The target is a DUF4440 domain-containing protein from Rhodococcus.

Target sequence: MSGLCTDIRGFERERYQAMQTGDVTALDQLLSEHLLYTHSHGGRDTKQDYLGALNRGEVSYETLSHTTDTHDAVADAVILTGTMAATVRRADGIRQVRSVTSSVWVKEDDEHWRLRIFHATSV

Starting antibody Fv, with heavy (HC) and light (LC) chains each numbered sequentially: VH: EVQLVESGGGLVQPGGSLRLSCAASGFTFSDFYIHWVRQAPGKGLEWVAYIRERFDKISYADSVKGRFTISADTSKNTAYLQMNSLRAEDTAVYYCARSVGFSSDEDFYWGQGTLVTVSS VL: DIQMTQSPSSLSASVGDRVTITCRASQSIGNNLAWYQQKPGKAPKLLIYSASSLASGVPSRFSGSRSGTDFTLTISSLQPEDFATYYCQQADKKTGILTFGQGTKVEIK

Predicted structure:
């Protein structure tokens, strides 16, 4: 298994763990300032929108499981595909999420890898 | 290839000090958790400390808090363990190891170890 | 803190034997458990990660399983190179603090 792709799969796993524990500080380090996060129901968040909602307790993950099924390294990007299943607590109720996912991690100018694009599609 | 090479071990008297180095190659160490794990002669493995410099995260085992300091020099791709007020029970082989996160989904990459002997 | 209770502390076995080693976690850790093999004078070598996943290059005679907080490493047919000490290891998902079992020494009978 390639060292870079192993590392990026690890960062993806760390991101999911930080989502489940509400660790906004870890997410701030893993997410690009240019992040576009597309939820499985079509809603889109910037990094600030997403972290703000978590930090204020407006969204929390009661359960969360995921897989990373494929990876591909292209130039300064690594593309991961996988799945996500979660029980999401929101102000308007609990939602069950099941989706296929795509994640694009990029190496930024400071040489650190960050999530630039996340896209979930309901299944 | 990911490599970790420990150095700086040796014989020291109780109350003395020693600085260990963990030189990394094949990766930018500041992006990862770098652990120190020790093993006393004939005994099991004991976690000592970790640093993830990028996240400003440092943690120590209770047995070494206040005596050991973990640090890093990013220009040398090297982590350090400063060991002060050494005791006989600190005698061990000290390994450095790398992890991406806290999940067991990834391997720890281990160095070869360096021996620290604390003896009167 | 999460404690790992590993048993037995040692065992004697012959080439070809089936060997079973267990670890019990003091609280739920999900599948976040690894098994390591260590030979004298060497660093630990990963055998199993995520409780049951075989690490790259590790022979298929090694397997891991989980039932609740009880984890098992099995060597289906012991080989001469398998005489070593085995450790389980977990990391706290929130703090990153590592905890190892005390080890199981597998010796020639």
């Amino acid at each position: 298994m390639s060292g870079l792709c192993t590392d990026i799969r690890g960062f993806e796993r760390e991101r999911y763990q930080a989502m489940q524990t509400g660790d906004v500080t870890a997410l701030d380090q893993l997410l690009s300032e240019h992040l576009l996060y597309t939820h499985s129901h079509g809603g889109r968040d910037t990094k600030q929108d997403y972290l703000g909602a978590l930090n204020r307790g407006e969204v929390s993950y009661e359960t969360l499981s995921h897989t990373t099924d494929t990876h591909d390294a292209v130039a300064d990007a690594v593309i991961l595909t996988g799945t996500m299943a979660a029980t999401v607590r929101r102000a308007d109720g609990i939602r069950q999420v099941r989706s296929v996912t795509s994640s694009v991690w990029v190496k930024e100018d400071d040489e650190h890898w960050r999530l630039r694009i996340f896209h979930a599609t309901s299944v | 290839e990911v490599q970790l090479v420990e150095s700086g071990g040796g014989l020291v008297q109780p109350g003395g000090s020693l600085r260990l180095s963990c030189a990394a190659s094949g990766f930018t160490f500041s992006d990862f958790y770098i652990h120190w794990v020790r093993q006393a002669p004939g005994k099991g493995l004991e976690w000592v400390a970790y640093i993830r410099e990028r996240f400003d995260k440092i943690s120590y085992a209770d047995s070494v808090k206040g005596r050991f300091t973990i640090s890093a020099d990013t220009s040398k791709n090297t982590a350090y363990l400063q060991m002060n007020s050494l005791r006989a029970e600190d005698t061990a082989v000290y390994y450095c190891a790398r992890s991406v996160g806290f999940s067991s989904d990834e391997d720890f990459y281990w160095g070869q170890g360096t021996l620290v002997t604390v003896s009167s | 803190d999460i404690q790992m209770t590993q048993s037995p502390s040692s065992l004697s076995a012959s080439v070809g034997d089936r060997v079973t080693i267990t670890c019990r976690a003091s609280q739920s850790i999900g599948n976040n458990l690894a098994w390591y093999q260590q030979k004298p004078g060497k660093a630990p070598k990963l055998l199993i990660y995520s409780a049951s996943s075989l690490a790259s290059g590790v022979p298929s005679r090694f397997s891991g399983s989980r039932s609740g907080t009880d984890f098992t490493l099995t060597i289906s047919s012991l080989q001469p190179e398998d005489f070593a000490t085995y450790y389980c290891q977990q990391a706290d998902k929130k703090t990153g603090i590592l905890t190892f079992g005390q080890g199981t020494k597998v010796e020639i009978k």

All structures and outcomes here are model predictions that no experiment has checked.

Q: HC F32, in CDR-H1, rests against target D7 and F11. What does HC F32→R do?

A: Predicted binding is greatly reduced, and the antibody can no longer be placed reliably. Arginine could in principle pair with target D7, but it is probably a poor substitute for an aromatic ring against target F11.

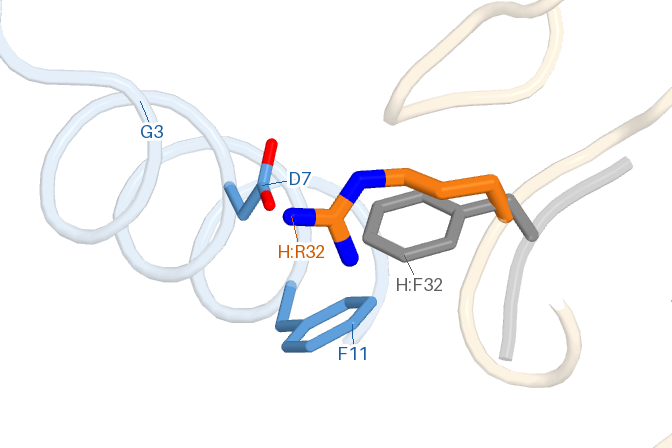
HC F32→R is laid onto the baseline pose near target D7 and F11, with the old side chain gray, the new one orange and target residues blue. The close-ups each come from a single predicted structure, whose polar contacts are dashed; only those that persist from model to model count as bonds in the text.

Q: HC S103, in CDR-H3, only grazes target R13 and Q17. How does HC S103→L fare?

A: Predicted binding is essentially unchanged, so the baseline stays. Leucine merely brushes target Q17 and seems to find little to bury itself against. Elsewhere, HC V100 gains contact with target D7 and HC E106 with target T6, while HC D105 loses its packing against target R13.

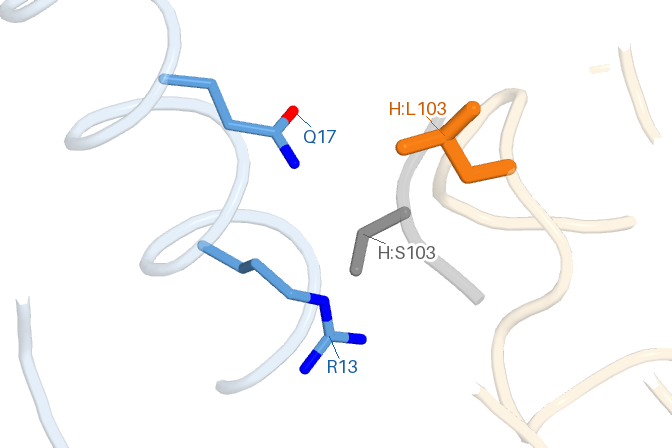
HC S103→L is shown beside target R13 and Q17.

Q: Its neighbor HC S104 has no lasting contact with the target. What follows from HC S104→A?

A: The mutant comes out ahead in the prediction and becomes the baseline. Alanine makes no lasting contact either, so contacts do not explain the gain. An effect on the shape of CDR-H3 is one possibility.

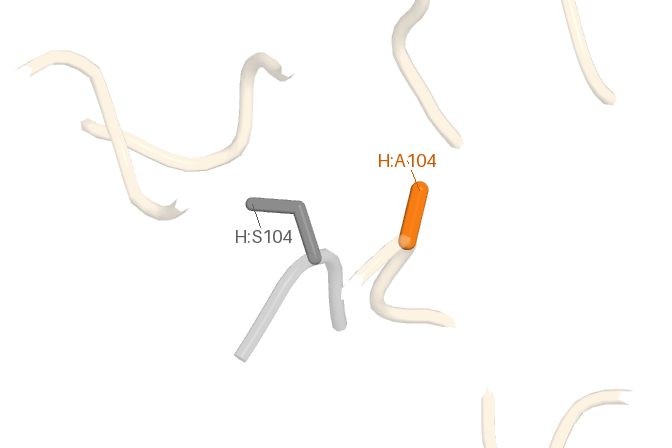
HC S104→A is shown with no target residue close enough to draw.

Q: HC D31 hydrogen-bonds to target H112, HC F32 lies against target D7 and F11, and HC F55 in CDR-H2 covers target A26, Q29 and L30. What happens with HC D31→P, F32→Y and F55→L together?

A: This mutant falls far behind in the prediction, with no dependable bound arrangement. Proline cannot make the side-chain hydrogen bond, tyrosine adds a hydroxyl and leucine gives up a ring. Any of these could be responsible.

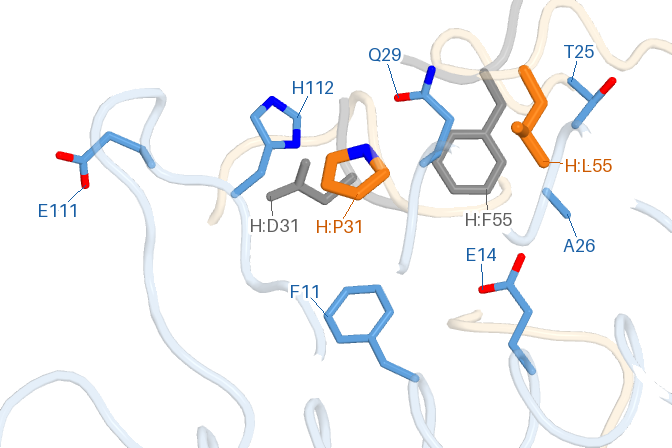
HC F55→L and D31→P are shown with target residues including F11, A26, Q29 and H112.

Q: HC R52 in CDR-H2 forms a salt bridge with target E14. In CDR-H3, HC V100 sits on target G10 and F11, and HC D107 pairs with target R13. What about HC R52→K, V100→L and D107→S?

A: Predicted binding is reduced. Lysine keeps the bridge to target E14, leucine adds contact with target D7, and serine hydrogen-bonds to that same aspartate. However, the bridges from HC D107 to target R13 and from HC R98 to target D7 disappear, as does the packing of HC F32 against target F11. Such losses plausibly outweigh the gains.

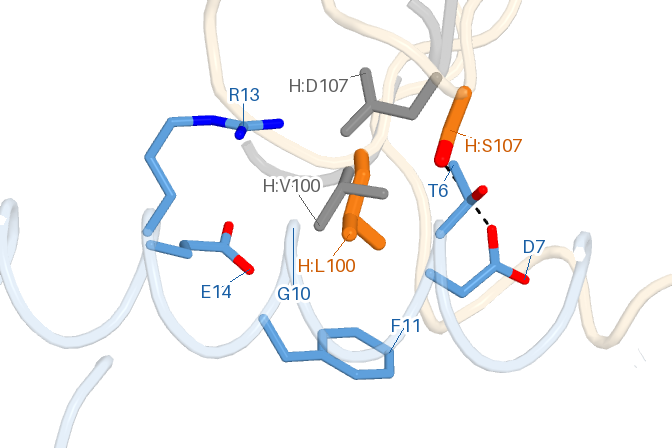
HC V100→L and D107→S appear near target D7, G10, F11 and R13.

Q: HC F55 meets target A26, Q29 and L30, while HC V100 meets target G10 and F11. How do HC F55→R and V100→Y compare with the baseline?

A: They come out far behind in the prediction, which yields no trustworthy complex. Arginine brings charge to a largely nonpolar patch, and tyrosine may be too large to lie against the target helix at G10. The two effects cannot be separated here.

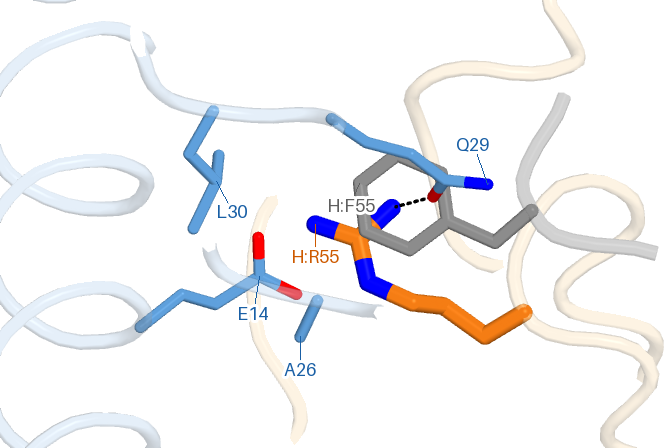
HC F55→R is shown with target E14, A26, Q29 and L30.

Q: HC Y33, in CDR-H1, lightly touches target E14. What if HC Y33→R is combined with HC F55→H and V100→N, at those same two packing sites?

A: Predicted binding drops sharply, and the antibody's position becomes uncertain. All three mutations increase polarity, so the loss of hydrophobic surface is a reasonable guess at the cause.

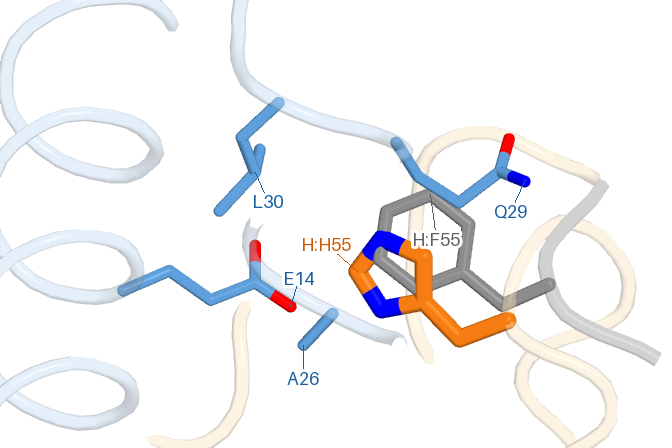
HC F55→H appears among target E14, A26, Q29 and L30.

Q: HC R54 in CDR-H2 hydrogen-bonds to the backbone of target Q29, leans on target H112 and lies near the like-charged target R114. LC K94 in CDR-L3 skims target T21. What comes of HC R54→K and LC K94→R, along with HC F55→Y over target L30?

A: The mutant lands far behind in the prediction and has no well-defined binding mode. Although each swap is conservative, lysine lacks arginine's flat hydrogen-bonding group, and tyrosine's hydroxyl needs room and a partner. Either difference might matter.

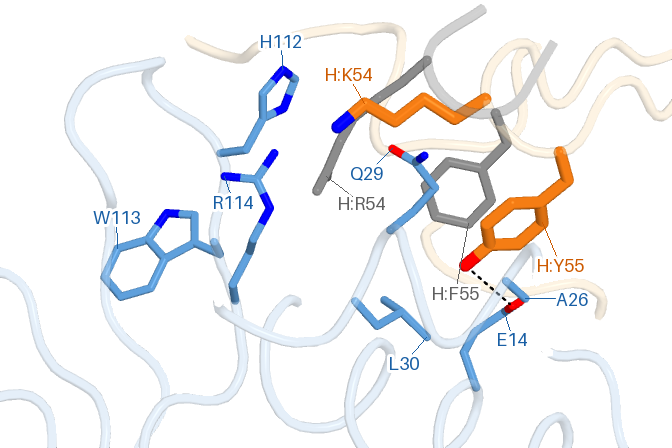
HC R54→K and F55→Y are shown near target Q29, L30, H112 and R114.

Q: HC Y33 grazes target E14, HC R52 bridges to that glutamate, and HC D107 bridges to target R13. What is the effect of HC Y33→K, R52→N and D107→Q?

A: Predicted binding is much reduced, and no convincing complex emerges. Two salt bridges lose their charged antibody partner at once, and the new lysine apparently cannot compensate.

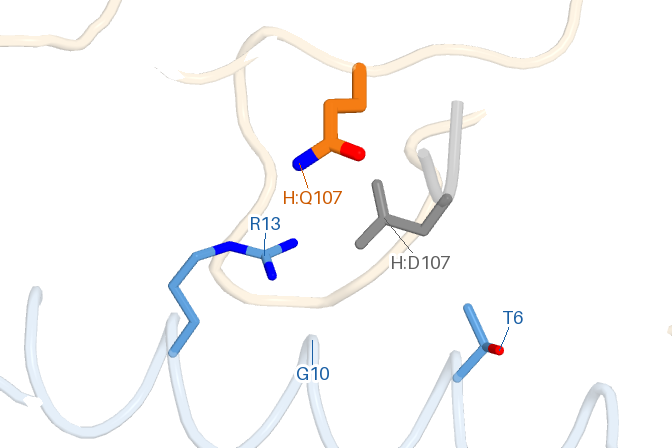
HC D107→Q is overlaid on the baseline pose beside target T6, G10 and R13.

Q: HC D31 hydrogen-bonds to target H112. What does HC D31→R do alone?

A: It puts the design far behind in the prediction, leaving its placement unresolved. A long, positive side chain probably fits poorly here, perhaps because HC R54 and target R114 already bring positive charge to the neighborhood.

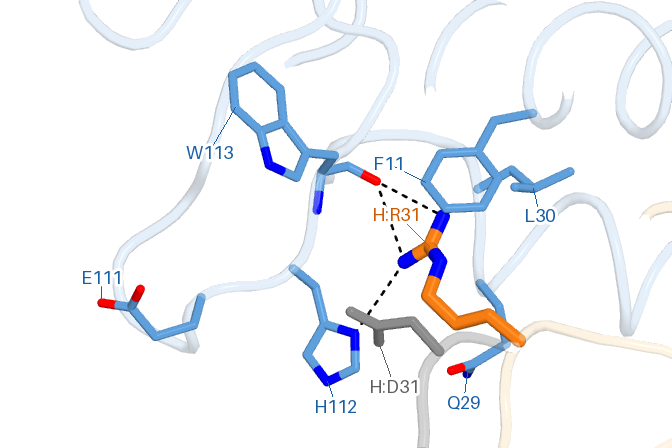
HC D31→R is shown with target residues including F11, E111, H112 and W113.

Q: HC R52 pairs with target E14, and HC R54 contacts target Q29 and H112. Where do HC R52→L and R54→Q leave the design?

A: Predicted binding is greatly reduced, with no reliable structure to inspect. Any relief of the repulsion between HC R54 and target R114 seems too small to pay for removing both arginines, one of them a salt-bridge partner.

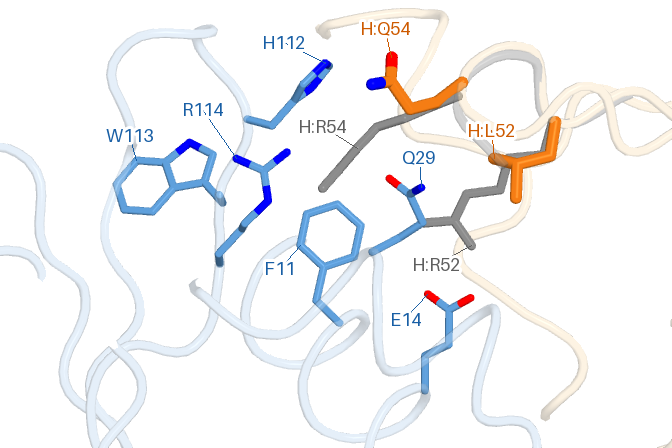
HC R54→Q and R52→L are laid onto the baseline pose near target E14, Q29, H112 and R114.

Q: HC F55 covers target A26, Q29 and L30, while HC S103 just reaches target R13 and Q17. How do HC F55→Y and S103→Y fare?

A: The pair comes out far behind in the prediction, without a settled binding mode. Every mutant lacking HC F55 has done likewise, which suggests a snug site for phenylalanine. Each carried other mutations, though, and here the bulk of HC Y103 could also be at fault.

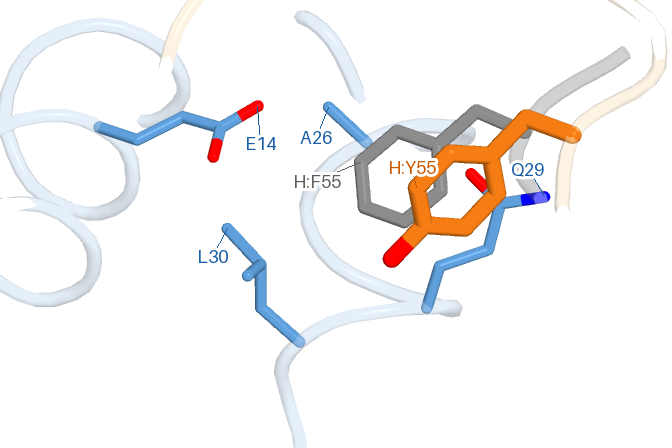
HC F55→Y is shown against target E14, A26, Q29 and L30.

Q: HC V100 rests on target G10 and F11, and LC K93 in CDR-L3 has no persistent target contact in the baseline. What happens with HC V100→H and LC K93→Q?

A: Predicted binding is improved, and both mutations join HC A104 in the baseline. Histidine lies against target D7 and G10 and hydrogen-bonds to the aspartate, a plausible source of the gain, whereas glutamine only brushes target Q17. New packing also appears between HC D31 and target F11, HC R54 and target Q29, and HC F55 and target E14.

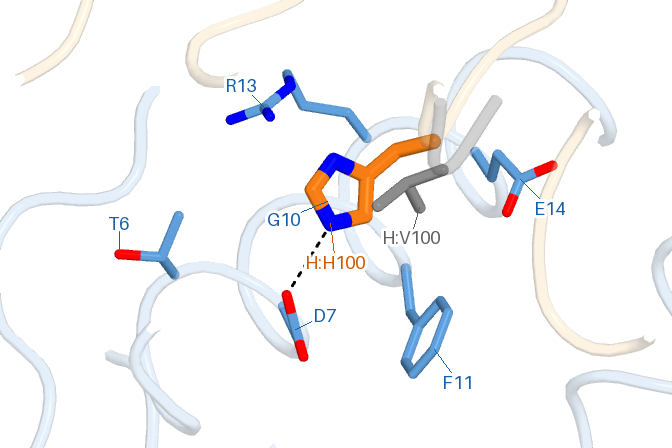
HC V100→H appears beside target D7, G10, F11 and E14.

Q: HC H100 now touches target G10 and hydrogen-bonds to target D7. What does HC H100→V do with LC Q93 kept?

A: The reversal comes out behind in the prediction, so histidine stays. Valine returns to target G10 and F11 without the hydrogen bond, and HC D31 loses contact with target F11. This single change indicates that histidine itself contributes in this baseline.

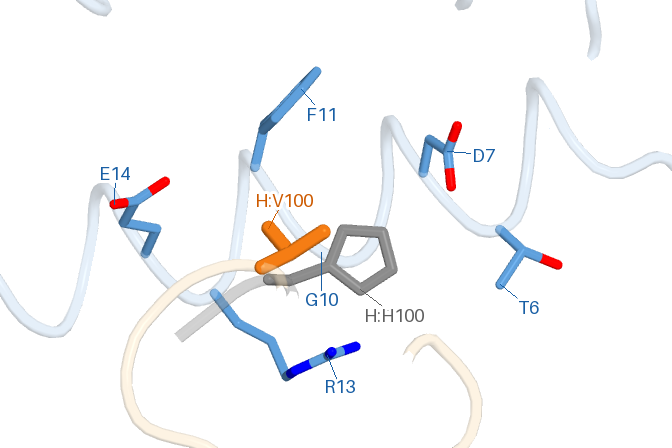
HC H100→V is shown near target D7, G10, F11 and E14.

Q: HC F32 still lies against target D7 and F11. How does HC F32→R behave in the current baseline?

A: Predicted binding is reduced, though less severely than before. Arginine forms a salt bridge with target D7 but gives up target F11. HC D31 also loses its hydrogen bond to target H112, and HC R54 loses a hydrogen bond and packing with target Q29. One new charge pair apparently does not cover those costs.

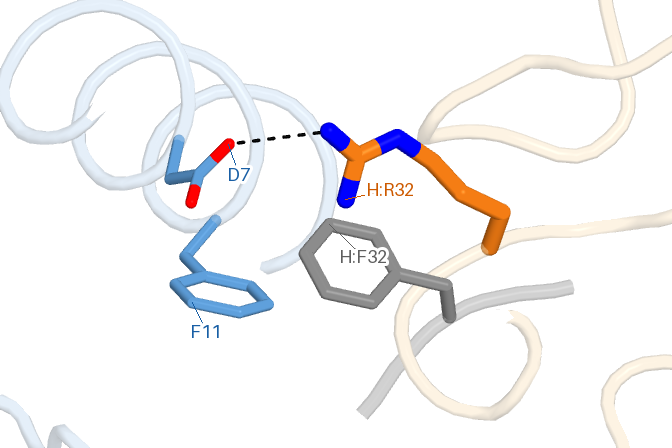
HC F32→R is shown with target D7 and F11.

Q: HC F29 in CDR-H1 has no stable target contact, HC D31 touches target F11 and hydrogen-bonds to target H112, and HC H100 engages target D7 and G10. What results from HC F29→L, D31→Q and H100→V?

A: The mutant comes out ahead in the prediction, and all three mutations enter the baseline. Glutamine nestles against target F11, H112 and W113 and hydrogen-bonds to the backbone of that tryptophan. Valine now spans target D7, G10, F11 and E14, while leucine stays out of steady contact.

Elsewhere, HC S30 gains a hydrogen bond to target H112, HC S103 one to target R13, and HC D105 a salt bridge to target R9. HC R54 loses its hydrogen bonds to target Q29, and HC E106 leaves target T6. Since valine alone was unfavorable, glutamine's longer reach is an attractive explanation, but HC L29 may also help by adjusting the loop.

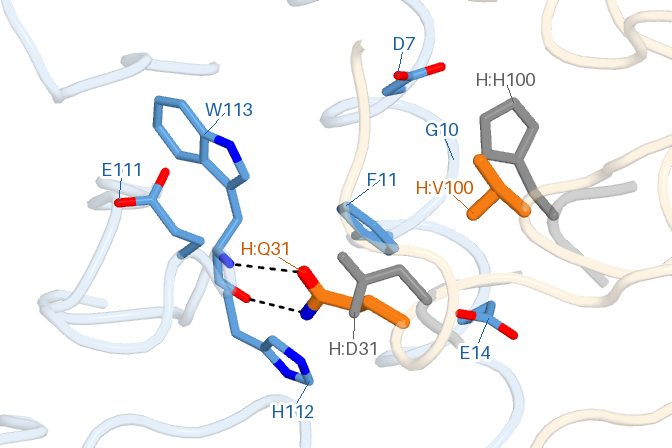
HC H100→V and D31→Q appear with target residues including G10, F11, H112 and W113.

Q: With HC Q31 beside it, HC F32 continues to contact target D7 and F11. What does HC F32→R do here?

A: Predicted binding is greatly reduced, and the model finds no dependable placement. Arginine has now lost in three backgrounds, supporting the inference that this site needs the ring's packing more than an extra charge.

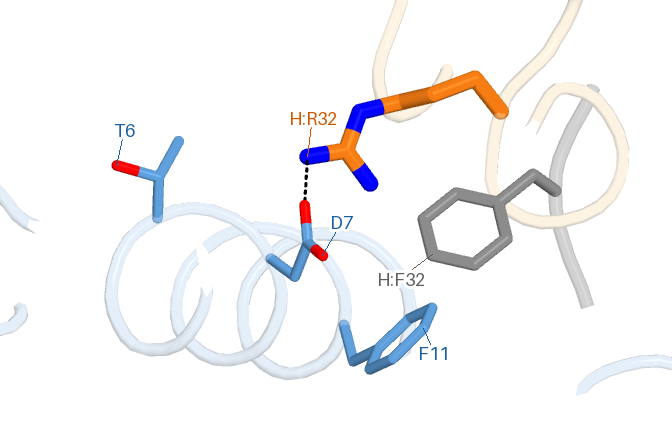
HC F32→R is shown near target T6, D7 and F11.

The best design overall carries HC F29→L, D31→Q and S104→A and LC K93→Q, with HC position 100 back at valine. It comes out far ahead of the starting antibody in the prediction, and its interface is modelled with confidence.

Final sequence: VH: EVQLVESGGGLVQPGGSLRLSCAASGFTLSQFYIHWVRQAPGKGLEWVAYIRERFDKISYADSVKGRFTISADTSKNTAYLQMNSLRAEDTAVYYCARSVGFSADEDFYWGQGTLVTVSS VL: DIQMTQSPSSLSASVGDRVTITCRASQSIGNNLAWYQQKPGKAPKLLIYSASSLASGVPSRFSGSRSGTDFTLTISSLQPEDFATYYCQQADQKTGILTFGQGTKVEIK

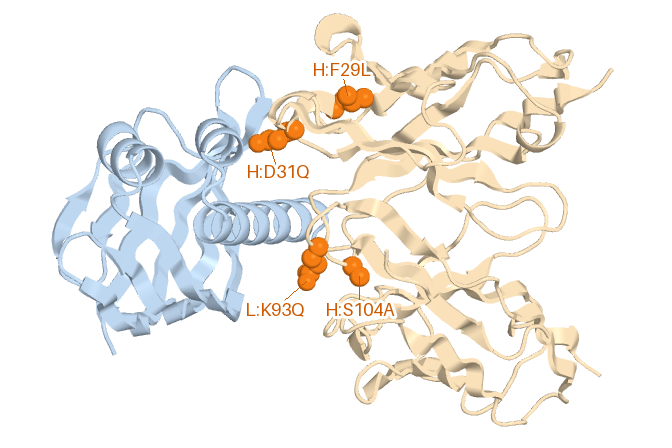
The whole final complex is shown with the target pale blue, the antibody pale orange and the side chains that differ from the start as orange spheres.

Against this target, the predictions favor a heavy-chain interface built around close packing. They favor phenylalanine at HC 32, against target D7 and F11, and probably at HC 55, against target E14, A26, Q29 and L30. At HC 31, neutral glutamine reaches the backbone of target W113, though its benefit is seen only alongside HC L29 and V100. HC 100 must fit over target G10, and the choice depends on its surroundings: histidine beats valine in one background, yet valine serves in the best design. Alanine is preferred to serine at HC 104 despite making no steady contact.

Around this core, the predictions favor complementary charges: HC R52 with target E14, HC K57 with target D23, HC R98 with target D7, HC D105 with target R9 and R13, and HC D107 with target R13. The clearest thing to avoid is arginine at HC 31 or 32. On the weaker evidence of combined mutations, the predictions also discourage replacing HC R54 or F55, even conservatively, and removing the charge at HC 52 or 107.